Designing a minibinder against FabZ

The target is FabZ, the 3-hydroxyacyl-[acyl-carrier-protein] dehydratase of bacterial fatty acid synthesis, here from an unclassified member of the Gemmatimonadota.

Target sequence: MPPLESKKLLELLPHRYPFLLVDRIEVVEPGRRVVGHKRVTAGEWWMEGTATPPAPVPLPTMPHTLVLEALAQTTGALVRDLLDGAEHALAYFMAADRVRLRRLAVAGDTLRLELTLRNWRRGICRAHGEATVGGALVLSADLTTIVRAG

Its site includes a strand running through Y92, F93 and V99, helices bearing W45, T65, L66 and E69, and a loop bearing P18 and F19. The starting binder, 91 residues long, pairs its third strand with the target's strand and lays two helices against the neighbouring surface.

Starting design: GKKRTFAAKLEDKDGNISKARATFESDEEDDTIRIEAKVKPKKKSSKLEDYQFRQLMLLVLSGPEYEDDEEKKKKLVKDYEKRLNVKIKLI

This is the structural model for those sequences.
Amino acid sequence: MPPLESKKLLELLPHRYPFLLVDRIEVVEPGRRVVGHKRVTAGEWWMEGTATPPAPVPLPTMPHTLVLEALAQTTGALVRDLLDGAEHALAYFMAADRVRLRRLAVAGDTLRLELTLRNWRRGICRAHGEATVGGALVLSADLTTIVRAG
Amino acid sequence: GKKRTFAAKLEDKDGNISKARATFESDEEDDTIRIEAKVKPKKKSSKLEDYQFRQLMLLVLSGPEYEDDEEKKKKLVKDYEKRLNVKIKLI
């Protein structure tokens, strides 16, 4: 029976949680371009742990470094088809260059996470990532991830 | 540019120790940041645990929103220890 009680799964390991920074991924062009989506909610585990942000942003925010991690997770989908026969792809964040931080994503926002492949070599993915809310830039970066079969 | 380095040890419930280091380097001329992260598991750990440790490092070393706020960093670490049932020591 594949489904387990959610309480037991959460108590053992949050395996599903690290990949929950992205709710849905559209493969626009396999191996070239993907778009992930993340609805930012007030009930996120990191919302309570990050405390209330200072003024002038009164709503709970998603830390930019978690937005960056969401982009990194999405690189797994970007190169999934290049991982011969892999059903799952885990992307490990290694580095980000030319990171630009702009507006904050707040509870209620839906992040659009666009990844464009720049280079794929021996399990190393380099991609340009842009996170936006309603067209406004939240974060952009050139990411380096290691992607492995899960 | 200003450079910040953070390091941490993570000990899971089985006593396995992982180490992580993250470096943030800002370039004020370009208004950009360079971020590099490295995780070194001491013993075999699951791929998920390595992933979560990297996520912890990014969270604990959050950018400008939490820079220089040791109370928020401590709270983030405690929340993460609770969620992962691990012990984390910032180095």

Every verdict on binding comes from assessing a predicted interface, so structures and outcomes alike are computed, not measured. All substitutions are in the binder, and each design is made from and compared with the running best, initially the starting design.

What does Q52H/L59I/R83H do in the binder's two helices? It is predicted to bind about as tightly, and the running best stands. Position 52 has no lasting contact either way. L59 rests against the target's W45 and L66, which I59 no longer holds, and position 83 moves from the target's W45 to its P18. The binder shifts and gains other contacts, which may offset the losses.

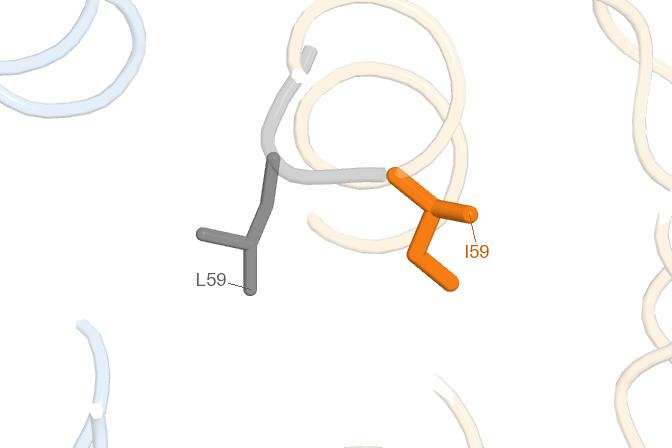
L59I, with the old binder laid onto the new pose and no target residue near enough to draw; close-ups show old side chains in gray, new ones in orange and target residues in blue. In every panel, a dashed line is a polar contact in that particular model; some don't hold up in repeat predictions, and the text doesn't count them.

How does I35R/R54K/L58N fare, in the third strand and first helix? It is predicted to bind far more weakly. All three original side chains lie against the target's F93, and the variant has no reliable placement. Putting charged and polar groups in place of isoleucine and leucine beside an aromatic ring is a likely cause, though the substitutions cannot be separated.

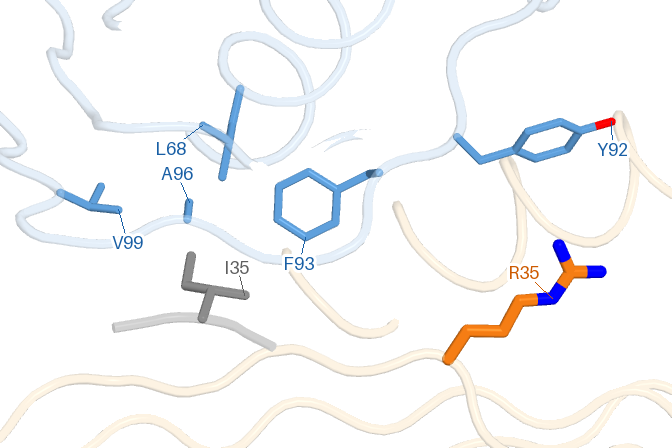
I35R, laid onto the earlier design's pose, with target residues L68, Y92, F93, A96 and V99.

And I33P/L76F/R83Q, in the third strand and second helix? This is predicted to destabilize the complex greatly, leaving the binder's position uncertain. I33 makes a backbone hydrogen bond with the target's V99, while L76 touches the target's G49 and T50, and R83 its W45. Proline lacks an amide hydrogen and fits strands poorly, so it is a plausible suspect, but it is not tested alone.

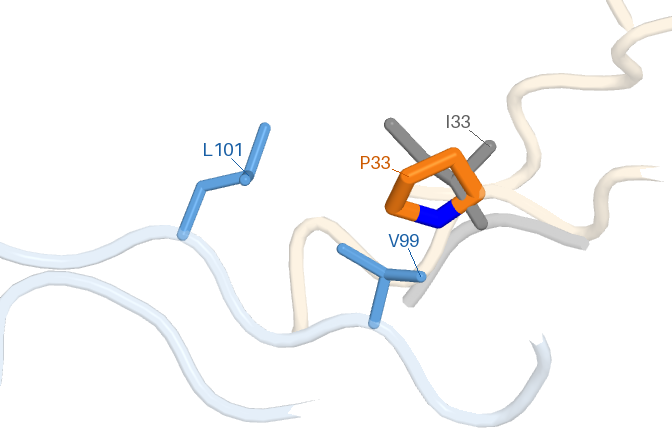
I33P with target residues V99 and L101.

What follows from E65Y, in the loop between the binder's helices? The design is predicted to bind more tightly and becomes the running best. Glutamate hydrogen-bonds to the target's H64, whereas tyrosine lies against its P63, a common pairing of rings. The binder also shifts, bringing I35 to the target's V99 and L61 to its T65 and F93. The gain may owe as much to this reseating as to the tyrosine's own contact.

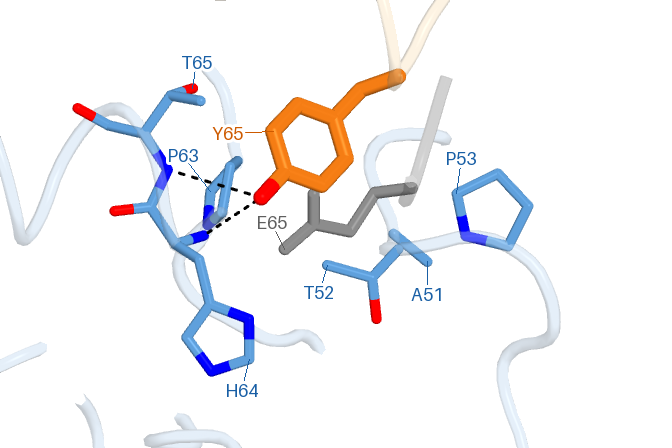
E65Y, with the old binder laid onto the new pose, near target residues P63, H64 and T65.

What about I33A, in the paired strand? It is predicted to bind more weakly. Alanine keeps the backbone hydrogen bonds with the target's R98 and V99 but cannot reach its L101. Elsewhere, the binder's K72 loses a hydrogen bond to the target's G49. Either loss could matter in this particular pose.

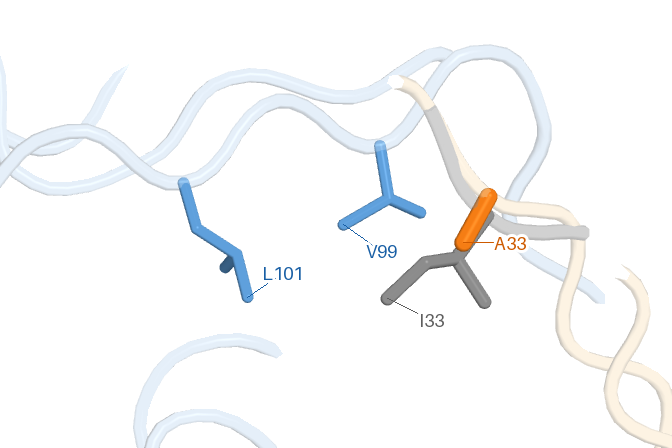
I33A with target residues V99 and L101.

Where does I33K/D50G/L58T lead, in that strand and the first helix? The complex is predicted to be strongly destabilized, and no dependable arrangement emerges. Before the change, I33 touches the target's L101, D50 hydrogen-bonds to its Y92, and L58 rests on its L66 and E69. Lysine brings charge to a nonpolar spot, glycine can loosen a helix, and threonine is shorter and more polar than leucine. Any of these could contribute.

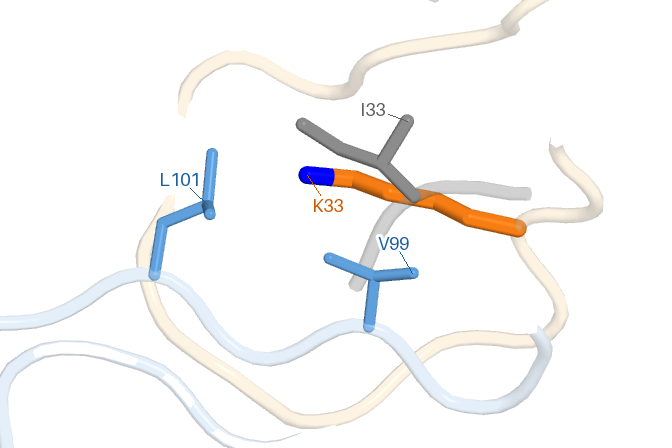
I33K with target residues V99 and L101.

What is the effect of F24W/T32M/R54M, across two strands and the first helix? Predicted binding is much weaker. W24 still meets the target's T65, but M32 gives up threonine's contacts with the target's R98, V99 and R100. R54 forms a salt bridge with the target's E69 and a hydrogen bond to the backbone of its A91. Methionine can do neither, and the binder shifts. These losses probably matter, in unknown shares.

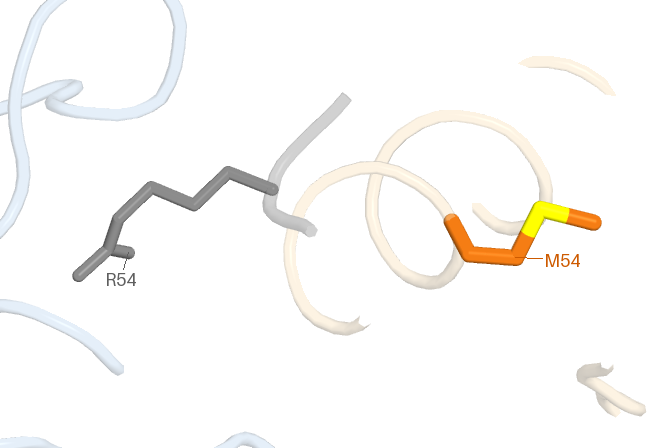
R54M, with the old binder laid onto the new pose and no target residue near enough to draw.

How does K72L, in the second helix, compare? It is predicted to destabilize the complex. Lysine hydrogen-bonds to the backbone of the target's G49, while leucine only grazes its T50. As the binder moves, L61 also leaves the target's T65 and F93. The lysine may help hold this particular arrangement in place.

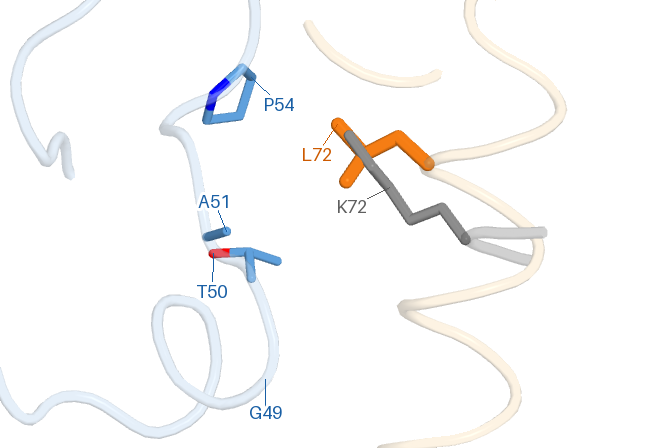
K72L with target residues G49, T50, A51 and P54.

What happens with A37V/Y65E/Y66F, in the third strand and the loop between the helices? It is predicted to stabilize the complex and takes over as the running best. V37 keeps alanine's backbone bond with the target's M94 and offers its F93 a larger nonpolar side chain, of a kind that suits strands. F66 settles on the target's L104, where tyrosine had no lasting partner. Position 65 returns to glutamate and lets go of the target's P63. In the shifted complex, the binder's E36, K47 and Y51 gain contacts with the target's A95, A149 and L90, respectively. Improved nonpolar packing is a reasonable explanation, but the credit belongs to the set.

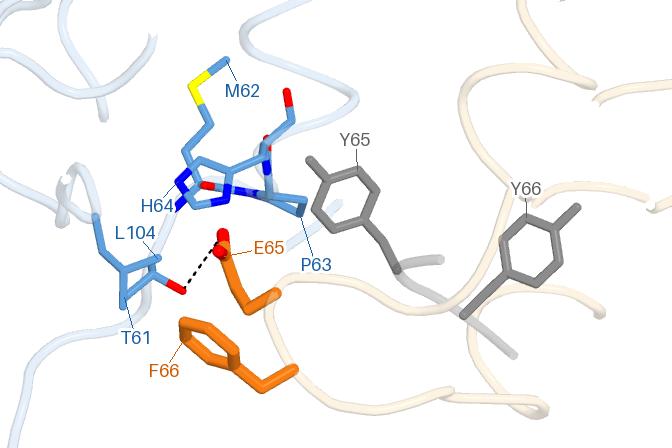
Y65E and Y66F, with the old binder laid onto the new pose, near target residues P63, H64 and L104.

What of D50L/S62A/I88V, in the first helix, the following loop and the fourth strand? This design is predicted to bind far more weakly. L50 makes fuller contact with the target's Y92 than aspartate does, A62 brushes its T65, and position 88 stays out of contact. But the binder shifts, and both I35 and V37 come off the target's F93. The new contacts seem a poor trade for that packing.

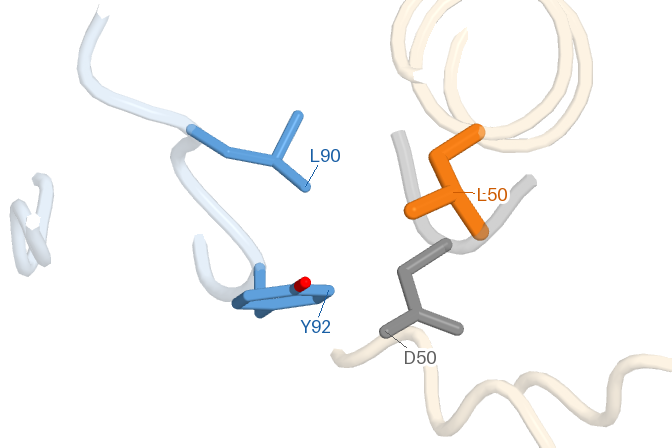
D50L with target residues L90 and Y92.

How does the model treat I33A/K72L/D79L, in the paired strand and second helix? Predicted binding is essentially unchanged, so the running best stays. A33 keeps its backbone bonds but loses side-chain contact with the target's V99 and L101. L72 now lies on the target's W45 and W46, and L79 on its P18, F19 and W45. Leucine suits these rings, yet the binder's L59 leaves W45 and its R83 leaves P18, so gains and losses may cancel.

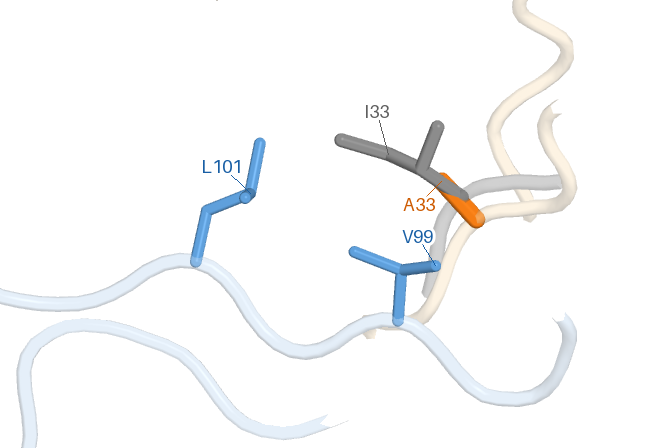
I33A with target residues V99 and L101.

What does D50L/Y80F/R83K bring to the two helices? It is predicted to destabilize the complex. Position 50 only skims the target's Y92, before and after, and F80 adds the target's W45 to its contact with F19. R83 lies across the target's P18 and F19, whereas lysine scarcely reaches P18. Losing arginine's flat guanidinium group may be the cost, although D50L, also part of an earlier weaker design, remains a suspect.

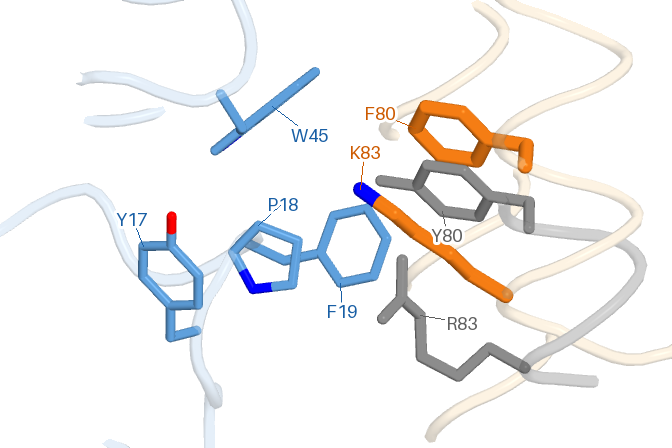
R83K and Y80F with target residues Y17, P18, F19 and W45.

What does I33A do alone on the present running best? It is predicted to bind about equally well and is not kept. The backbone bonds with the target's R98 and V99 survive, while packing on its V99 and L101 goes. Since the same substitution was predicted to weaken an earlier design, the value of this side chain appears to depend on the rest of the interface.

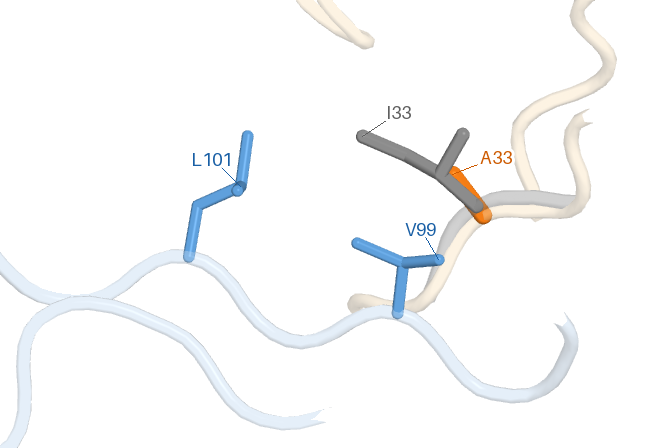
I33A with target residues V99 and L101.

And Y80F by itself, in the second helix? The predicted stability of the complex hardly changes, and tyrosine stays. Either ring rests on the target's F19, so the hydroxyl seems dispensable. This suggests that the cost of D50L/Y80F/R83K comes from its other substitutions.

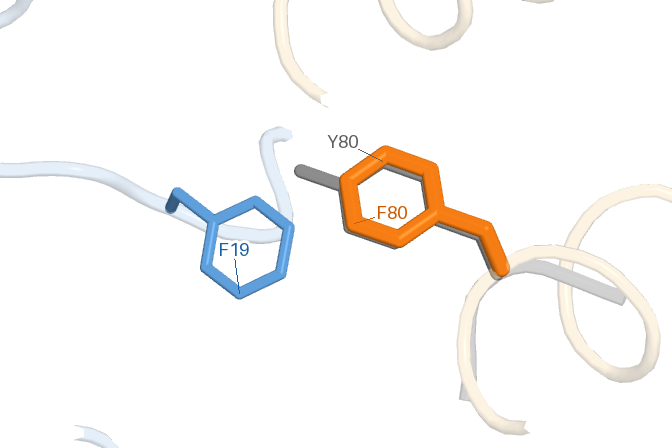
Y80F with target residue F19.

How does P64A/K72R/Y80L turn out, in the connecting loop and second helix? The prediction is weaker binding. Position 64 has no steady partner in either form. R72 gains hydrogen bonds to the target's T50 and T52, but L80 moves from the target's F19 to its W45. The binder's Q52 also leaves F19, and I33 loses its backbone bond with the target's R98. The added polar contacts apparently do not make up for these losses.

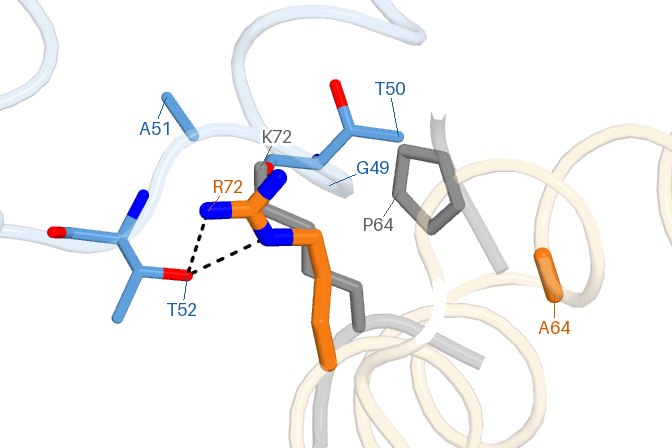
K72R and P64A, with the old binder laid onto the new pose, near target residues G49, T50, A51 and T52.

What comes of F53N/S62A/K72L, in both helices and the loop between them? It is predicted to destabilize the complex severely. Positions 53 and 62 have no lasting target contact before or after, and position 72 loses only glancing ones. Those contacts explain little, but the whole binder shifts, taking I35 off the target's F93, Q52 off its F19 and L58 off its T65.

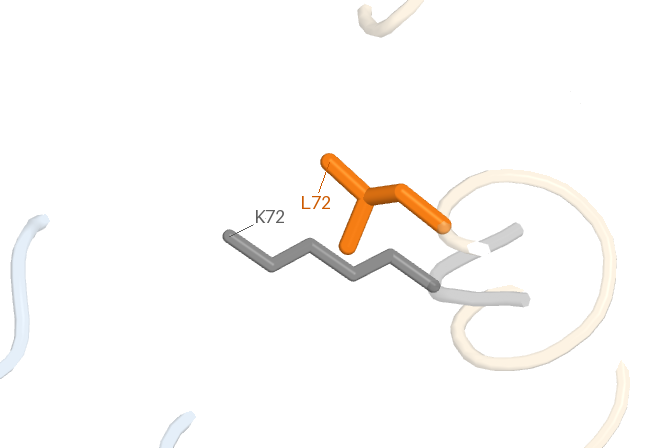
K72L, with the old binder laid onto the new pose and no target residue near enough to draw.

What does F53N do alone, in the first helix? It is predicted to bind more weakly, though by less than the triple substitution. Neither side chain holds the target, yet the binder moves, and its E36, K47 and Y51 lose the target's A95, A149 and L90. Phenylalanine may support the binder's own fold, a job for which small, polar asparagine is ill suited.

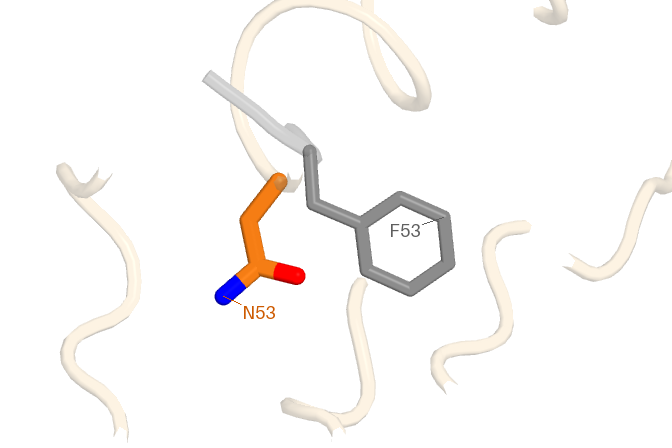
F53N, with no target residue near enough to draw.

The best design overall is therefore the one produced by A37V/Y65E/Y66F. Because position 65 has come back to glutamate, it differs from the start only by A37V/Y66F. It is predicted to bind far more tightly than the starting design, and its interface is modelled with confidence.

Final design: GKKRTFAAKLEDKDGNISKARATFESDEEDDTIRIEVKVKPKKKSSKLEDYQFRQLMLLVLSGPEFEDDEEKKKKLVKDYEKRLNVKIKLI

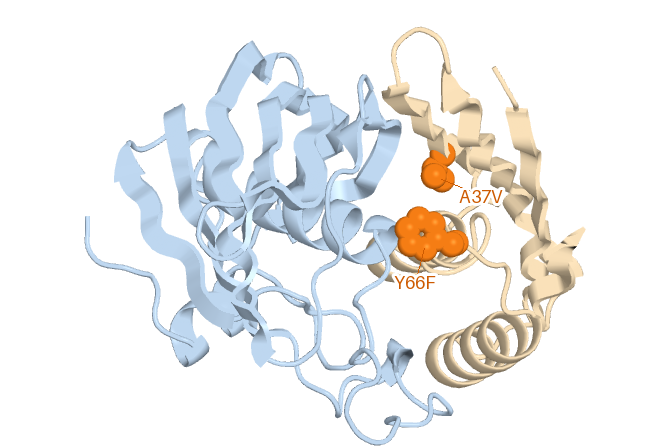
The final complex, with the target in pale blue, the binder in pale orange and the side chains that differ from the start as orange spheres.

What, then, does this target want? The predictions favor a binder strand whose positions 33, 35 and 37 pair with the target's backbone from M94 to V99. They favor nonpolar side chains around the target's F93, supplied by the binder's I35, V37 and L58, with F66 reaching the target's L104. In the first helix, the preferred design keeps K47, Y51 and R54 along the target's Y92, and Y51 and Q55 hydrogen-bonded to its E69. The second helix covers the target's P18, F19 and W45 with L76, R83 and an aromatic ring at 80, either tyrosine or phenylalanine.

Isoleucine at 33 and lysine at 72 are the safer choices, though their worth varies with context, and phenylalanine is favored at 53 despite having no steady target contact. The predictions argue against proline or charge at 33, charged or polar side chains at 35 and 58, and replacing D50 or R54, although all of these come only in combinations. Above all, they disfavor changes that win a local contact while pulling the binder's strand off the target's F93.